# Reading an antibody interface with a TusA family sulfurtransferase

The starting design is an antibody Fv directed at a TusA family sulfurtransferase from Acetobacteraceae.

Target: MLKSMSDQPDQQLDIRSETCPMTFVRTRLKLDRMAKGELLEVLYAGEEPARNLPKTATEQGHAVILHEEGRLIIRKG

Starting design: VH: QVQLQQSGPRLVRPSQTLSLTCAISGDSVNKYLTVWSWIRQSPSRGLEWLGRTGYSLRWNNDYAVSVKSRITVNPDTSRNQFTLQLNSVTPEDTALYYCARVDVYRRRDYFDYWGQGTLVTVSS VL: QSALTQPASVSGSPGQSITISCTGTSSDVGILDTLTWYQQHPDKAPKVLLYYVDERPSGVSSRFSGSKSGNTASLTISGLQAEDQADYHCSSPLENIRFVFGGGTKLTVL

The two are predicted to dock like this:
């Protein structure tokens, strides 16, 4: 088997208690430290991060794999 | 290794519900970021992705716009399978139906294992 | 309208190289960066040949290669053989793990 069983993301970030700009700042800092191809699950709350986190991740060259209410899965670009 | 075995009726009358089952061996329906899809094929439309279910710490489903008002795809972890229900069928739903897997976790954004196919005819 | 367009048929002779095109519409920016090619023989499920334009899964012959230029991706089959006679489909993932297929191309080996 290549790496551990595919039963969780490589990294997790819970920012449900955060507000702008810390939602963006913490997400960016986490992604900056990740290796290309790694997966980040982000838990968030509110409409602002729902709109802006997927957009900024895409603008920074990452892939939004899944976006559902309160949750993103991002693959580091 | 991974095998997808389809079952279900081959003849369905118009206005009824088409129901198909895809049993999985060599893998688990609830494997993280593994997506289980239904695809159909007809001479007039070619291959057409219909919808999928997938587990990513909770279940999520998505469907093609063309069928989303009539379709449900459900996982069944106890039997390690997933199902298709397509309501209110018409003869235009006559097609060869496949189930298939995508391993999104490993960046295999393609259907790597397919069921054997089930030709479903919708007619009176 | 389909987001991916393929020619309905292509033909070639044994030993030749042939190319099958898959053209994206301008409204689907980036769809060709993640393109997959499938081969489908009669009465069988499709089998992946290439993904991410030109990446070849284990067990696929190096006679199959892929490229893209502008708004068109291409599957090239070198050293054409009778067993290559099949249908060929291009496909790509869309947002939120959805998928689209091209209309398919029938390859005839003469």

HC and LC mark the antibody's heavy and light chains, each numbered sequentially. All structures and binding outcomes here come from computer prediction, not measurement.

CDR-H1 rests on the target's N-terminal loop and strand residue L39. CDR-H2 meets target P9, L66, E68, E69 and R71, while CDR-H3 reaches target S6, L39 and R75. CDR-L3 lies against target I65 and H67.

## 1. HC R58→K + HC R106→I

Problem: HC R58 forms a salt bridge with target E68 and a hydrogen bond to the E69 backbone, near the like charge of R71. HC R106 has no lasting target contact. Is changing both predicted to harm or help the complex?

Solution: Harmful, greatly so. The variant cannot be placed reliably. Lysine keeps the charge but may miss arginine's reach and hydrogen bonding, though either change could be responsible.

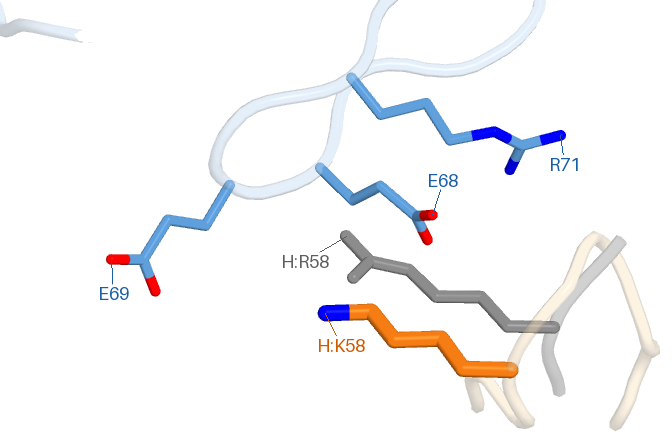
HC R58→K near target E68, E69 and R71, with the old side chain gray, the new one orange and target residues blue. The close-ups each come from a single predicted structure, whose polar contacts are dashed; the text follows the consensus of the predictions, so the two can differ.

## 2. LC N96→L

Problem: LC N96 hydrogen-bonds to the backbone of target H67. With leucine there, is predicted binding stronger or weaker?

Solution: Much weaker, with no dependable binding arrangement. Leucine's side chain cannot make that bond, and in this design perhaps nothing compensates.

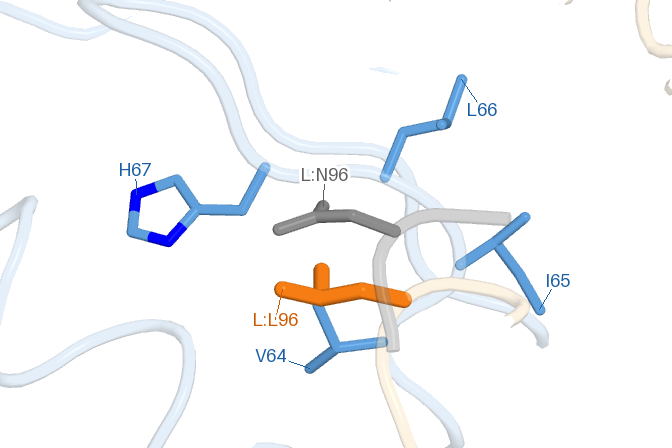
LC N96→L beside target V64, I65, L66 and H67.

## 3. HC Y32→Q + HC Y105→P

Problem: HC Y32 lies against target D7, Q8 and P9, and HC Y105 against target S6 and L39. Does replacing both leave modelled binding better or worse than in the best design so far?

Solution: Far worse, and the antibody's position becomes uncertain. Losing both rings probably removes useful packing, and proline may also distort CDR-H3.

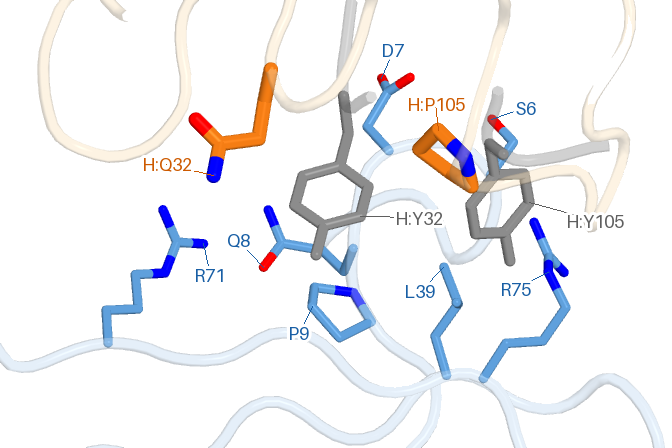
HC Y32→Q + HC Y105→P near target S6 to P9 and L39.

## 4. HC R52→Y + HC R58→L

Problem: HC R52 only grazes target L66, while HC R58 bonds with target E68 and E69. Do these changes affect predicted binding?

Solution: They seem to: it weakens sharply, leaving no trustworthy complex. Leucine cannot form a salt bridge, a plausible cause, but the tyrosine may share the blame.

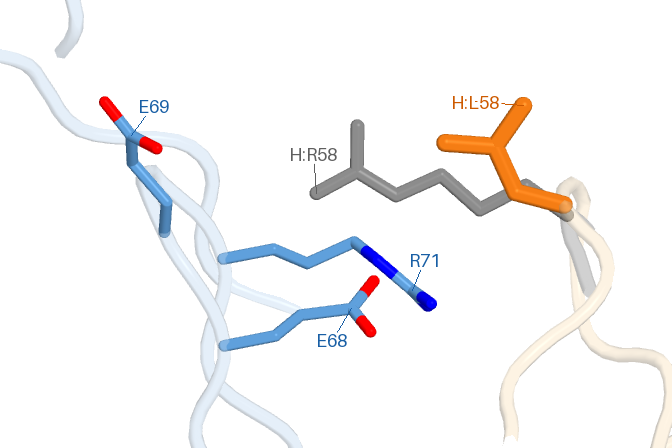
HC R58→L overlaid on the earlier design's pose, with target E68, E69 and R71.

## 5. HC S56→Q

Problem: HC S56 hydrogen-bonds to target R71 through both backbone and side chain. Is glutamine harmful or helpful to the modelled complex?

Solution: Very harmful. No clear placement emerges. Glutamine can also form hydrogen bonds, so its greater length may be the difficulty.

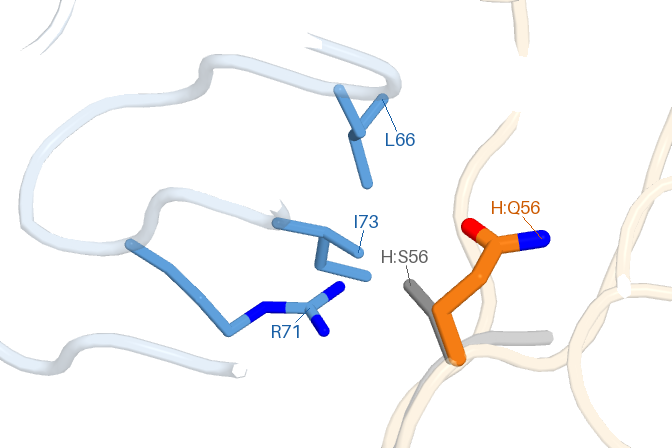
HC S56→Q beside target L66, R71 and I73.

## 6. HC R107→M

Problem: HC R107 leans on target R75, although both are positive. Which word fits the methionine variant's predicted binding, stronger or weaker?

Solution: Weaker, by a wide margin, and the docking is unreliable. Removing a like charge sounds attractive, and the contacts do not explain the loss.

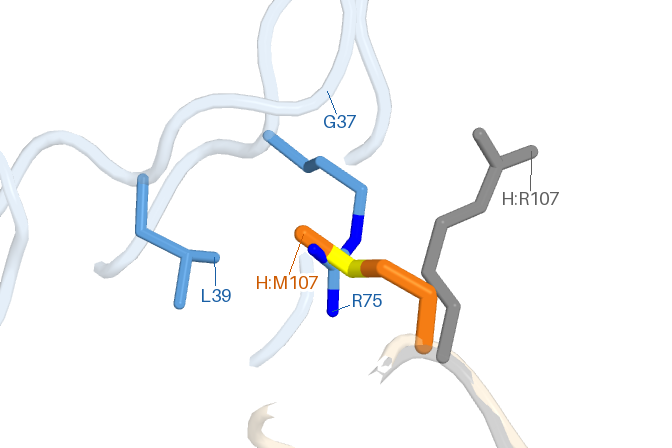
HC R107→M overlaid on the earlier design's pose, with target G37, L39 and R75.

## 7. HC Y32→F + HC L33→N

Problem: HC Y32 covers target D7 to P9, and HC L33 touches target L39. Is this variant expected to bind better or worse than the best design so far?

Solution: Much worse, with no convincing fit. Polar asparagine probably suits target L39 poorly, although the missing tyrosine hydroxyl could matter too.

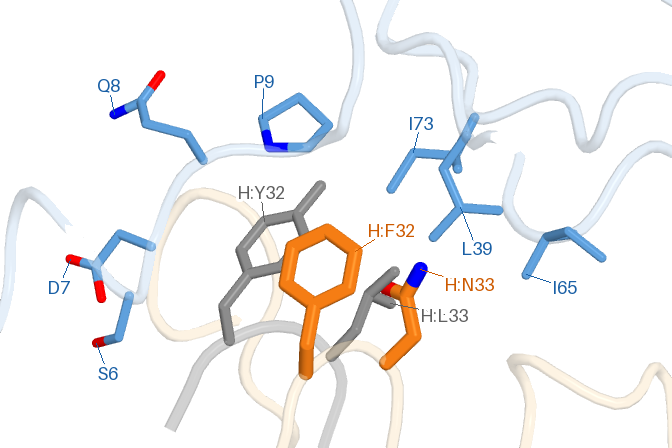
HC Y32→F + HC L33→N near target S6 to P9, L39, I65 and I73.

## 8. HC Y105→R + HC R106→S

Problem: HC Y105 contacts target S6 and L39, while HC R106 has no regular target partner. Does changing them affect computed binding?

Solution: It seems to: binding weakens. HC R105 touches target S6 and hydrogen-bonds to its backbone but leaves L39, and HC S106 stays unengaged. The new bond may not repay the lost hydrophobic packing.

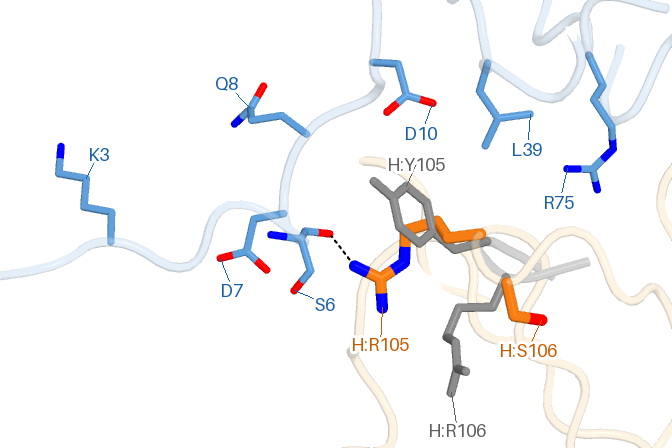
HC Y105→R + HC R106→S near target S6, D7, L39 and R75.

## 9. HC G54→V

Problem: HC G54, in CDR-H2, has no consistent contact with the target. Is valine predicted to be harmful or helpful?

Solution: Helpful, and this variant replaces the start as the best design so far. HC V54 makes no lasting contact here either, so direct contacts do not explain the gain. Valine may restrain a loop that glycine leaves flexible.

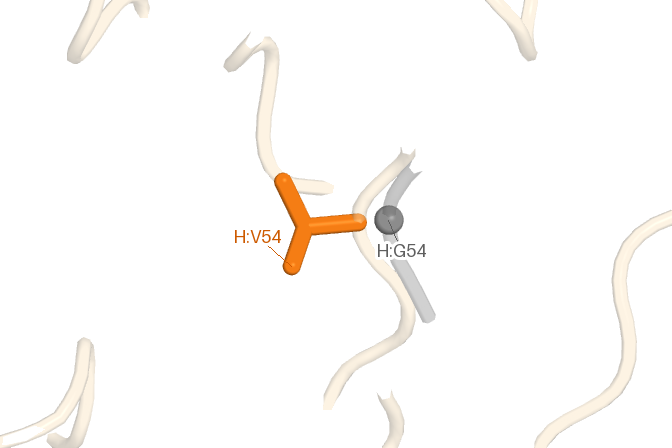
HC G54→V, with no target residue close enough to draw.

## 10. HC S56→A + HC L57→S

Problem: HC S56 hydrogen-bonds to target R71, and HC L57 rests on target P9. With smaller residues at both, is modelled binding stronger or weaker?

Solution: Stronger, and both changes carry forward. HC A56 keeps the backbone bond to target R71, suggesting that smallness matters more than the hydroxyl. HC S57 hydrogen-bonds to target E41, and HC R58 regains its bond to the target E69 backbone, which had lapsed in variant 9. These polar contacts may explain the pair's gain.

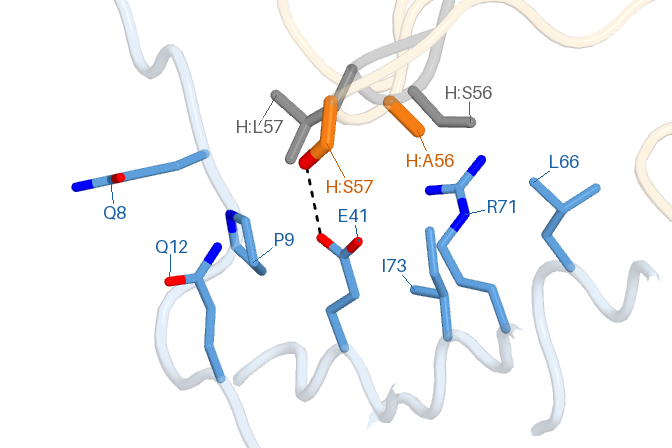
HC S56→A + HC L57→S near target P9, E41 and R71.

## 11. HC Y105→T + LC N96→F

Problem: HC Y105 now packs against target L39, its backbone bonding to target R75. LC N96 bonds to the target H67 backbone. Do these changes leave predicted binding better or worse than in the best design so far?

Solution: Worse. HC T105 touches target D7, while LC F96 packs against target V64 and pairs with its backbone. The antibody shifts, and new contacts with target E41, E68 and I73 apparently fail to offset lost ones, including those with L39 and R71.

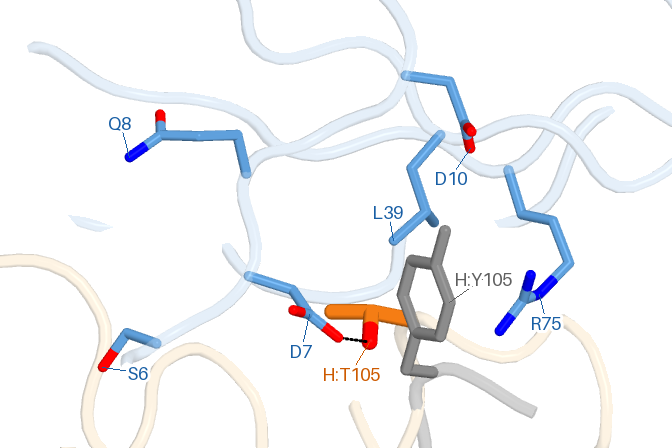
HC Y105→T near target S6, D7, L39 and R75.

## 12. HC R58→N + HC N60→I

Problem: HC R58 forms the salt bridge with target E68. HC N60 hydrogen-bonds to that same glutamate and touches target L66. Does replacing them affect modelled binding?

Solution: It seems to: binding falls steeply, and the orientation is left in doubt. Asparagine lacks the charge and isoleucine the polar group, so target E68 probably loses its partners.

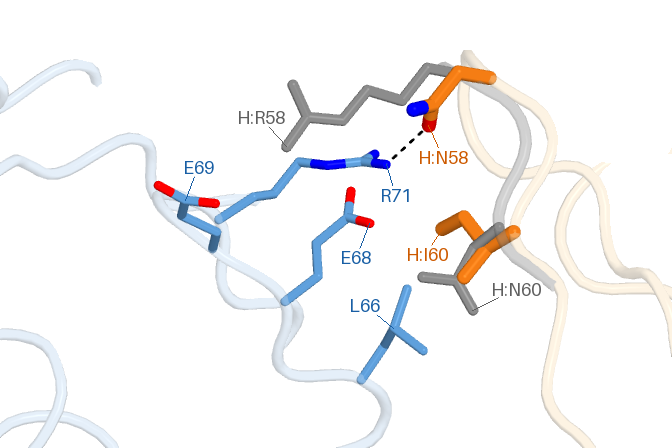
HC R58→N + HC N60→I near target L66, E68, E69 and R71.

## 13. HC Y105→M + LC I97→V

Problem: HC Y105 engages target L39 and R75, and LC I97 covers target I65 and L66. Are these changes harmful or helpful to the predicted complex?

Solution: Harmful. HC M105 keeps target L39 but loses the backbone bond to R75. LC V97 adds a backbone bond with target I65 but leaves L66. As the antibody moves, HC D109 gains a salt bridge with target R75, while HC L33 leaves target L39 and HC S57 leaves target E41. The slimmer side chains may fill the interface less well.

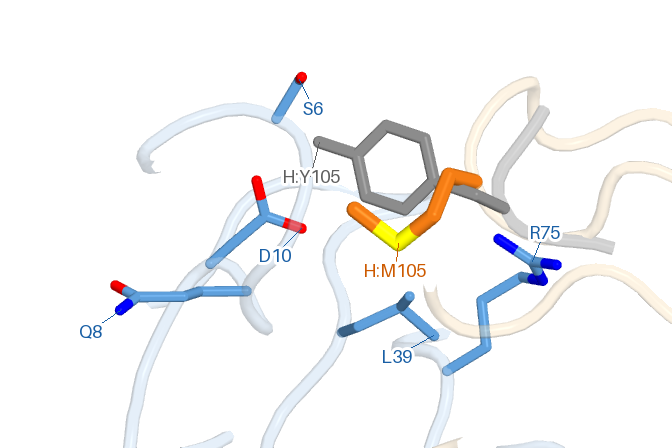
HC Y105→M near target S6, Q8, L39 and R75.

## 14. LC P93→F + LC N96→L

Problem: LC P93 has no persistent target contact, and LC N96 bonds to the target H67 backbone. Is this variant's computed binding stronger or weaker?

Solution: Stronger, and both changes are kept. LC F93 packs against target I65. LC L96 lies on target L66 and H67 and bonds backbone to backbone with V64. The antibody resettles, bringing HC V104 onto target I65, and HC D109 and LC Y52 to target R75. Bonds to target E41 and E69 disappear, as does the like-charge pairing of HC R58 with target R71.

Since LC N96→L alone fares badly in variant 2, its effect seems to depend on context, perhaps the phenylalanine or the altered CDR-H2.

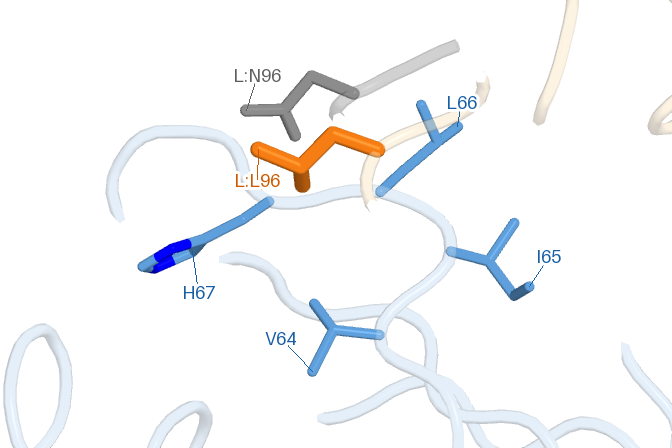
LC N96→L alongside target V64 to H67.

## 15. HC R52→S + HC W59→Q

Problem: HC R52 just brushes target L66, and HC W59 has no stable target contact. Is this variant predicted to bind better or worse than the best design so far?

Solution: Far worse. Neither new residue engages the target steadily, and the antibody shifts, losing contacts with target Q8, L39 and R71. One or both original side chains may brace the binding loops.

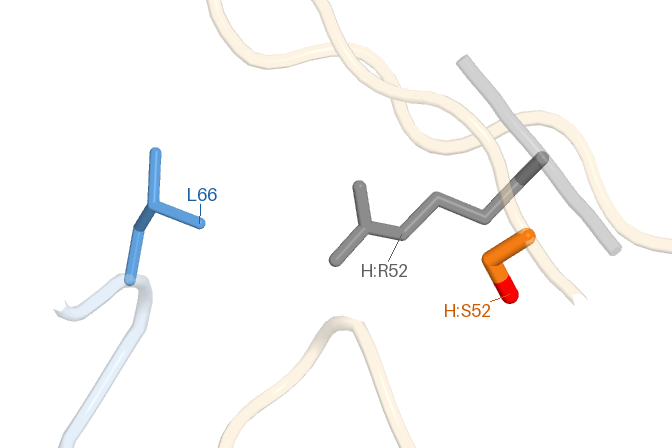
HC R52→S near target L66.

## What the predictions favor

The best design overall is variant 14, predicted to bind far better than the start. It carries HC G54→V + HC S56→A + HC L57→S + LC P93→F + LC N96→L.

Final design: VH: QVQLQQSGPRLVRPSQTLSLTCAISGDSVNKYLTVWSWIRQSPSRGLEWLGRTVYASRWNNDYAVSVKSRITVNPDTSRNQFTLQLNSVTPEDTALYYCARVDVYRRRDYFDYWGQGTLVTVSS VL: QSALTQPASVSGSPGQSITISCTGTSSDVGILDTLTWYQQHPDKAPKVLLYYVDERPSGVSSRFSGSKSGNTASLTISGLQAEDQADYHCSSFLELIRFVFGGGTKLTVL

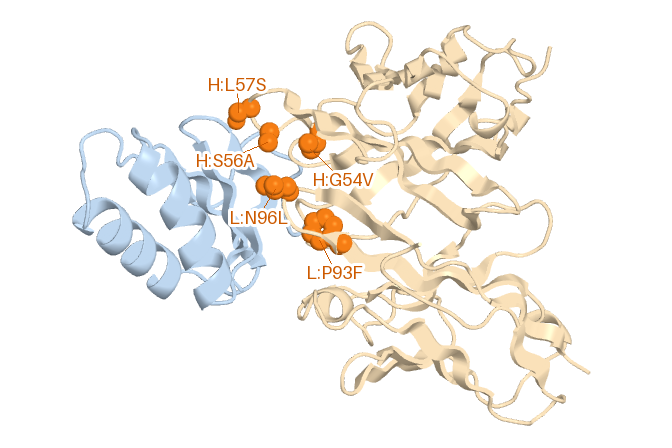
The final complex, with the target pale blue, the antibody pale orange and side chains that differ from the start as orange spheres.

The predictions favor hydrophobic cover for the target's strands. LC F93, LC I97 and HC V104 meet target I65, while LC L96, LC I97 and now HC V54 meet target L66. HC L33 and aromatic HC Y105 hold target L39, and the ring of HC Y32 lies along the target's N-terminal loop.

Around this packing, they favor complementary polar groups: arginine at HC 58 for target E68, HC D109 and LC Y52 for target R75, and a small residue at HC 56 whose backbone can reach target R71.

They disfavor a long side chain at HC 56, methionine at HC 107, and leucine at LC 96 as the sole change to the start. Every variant replacing HC Y32, R52, R58 or Y105 also loses ground, though always alongside another change. Even residues with little target contact deserve care, since they may shape the loops that do the binding.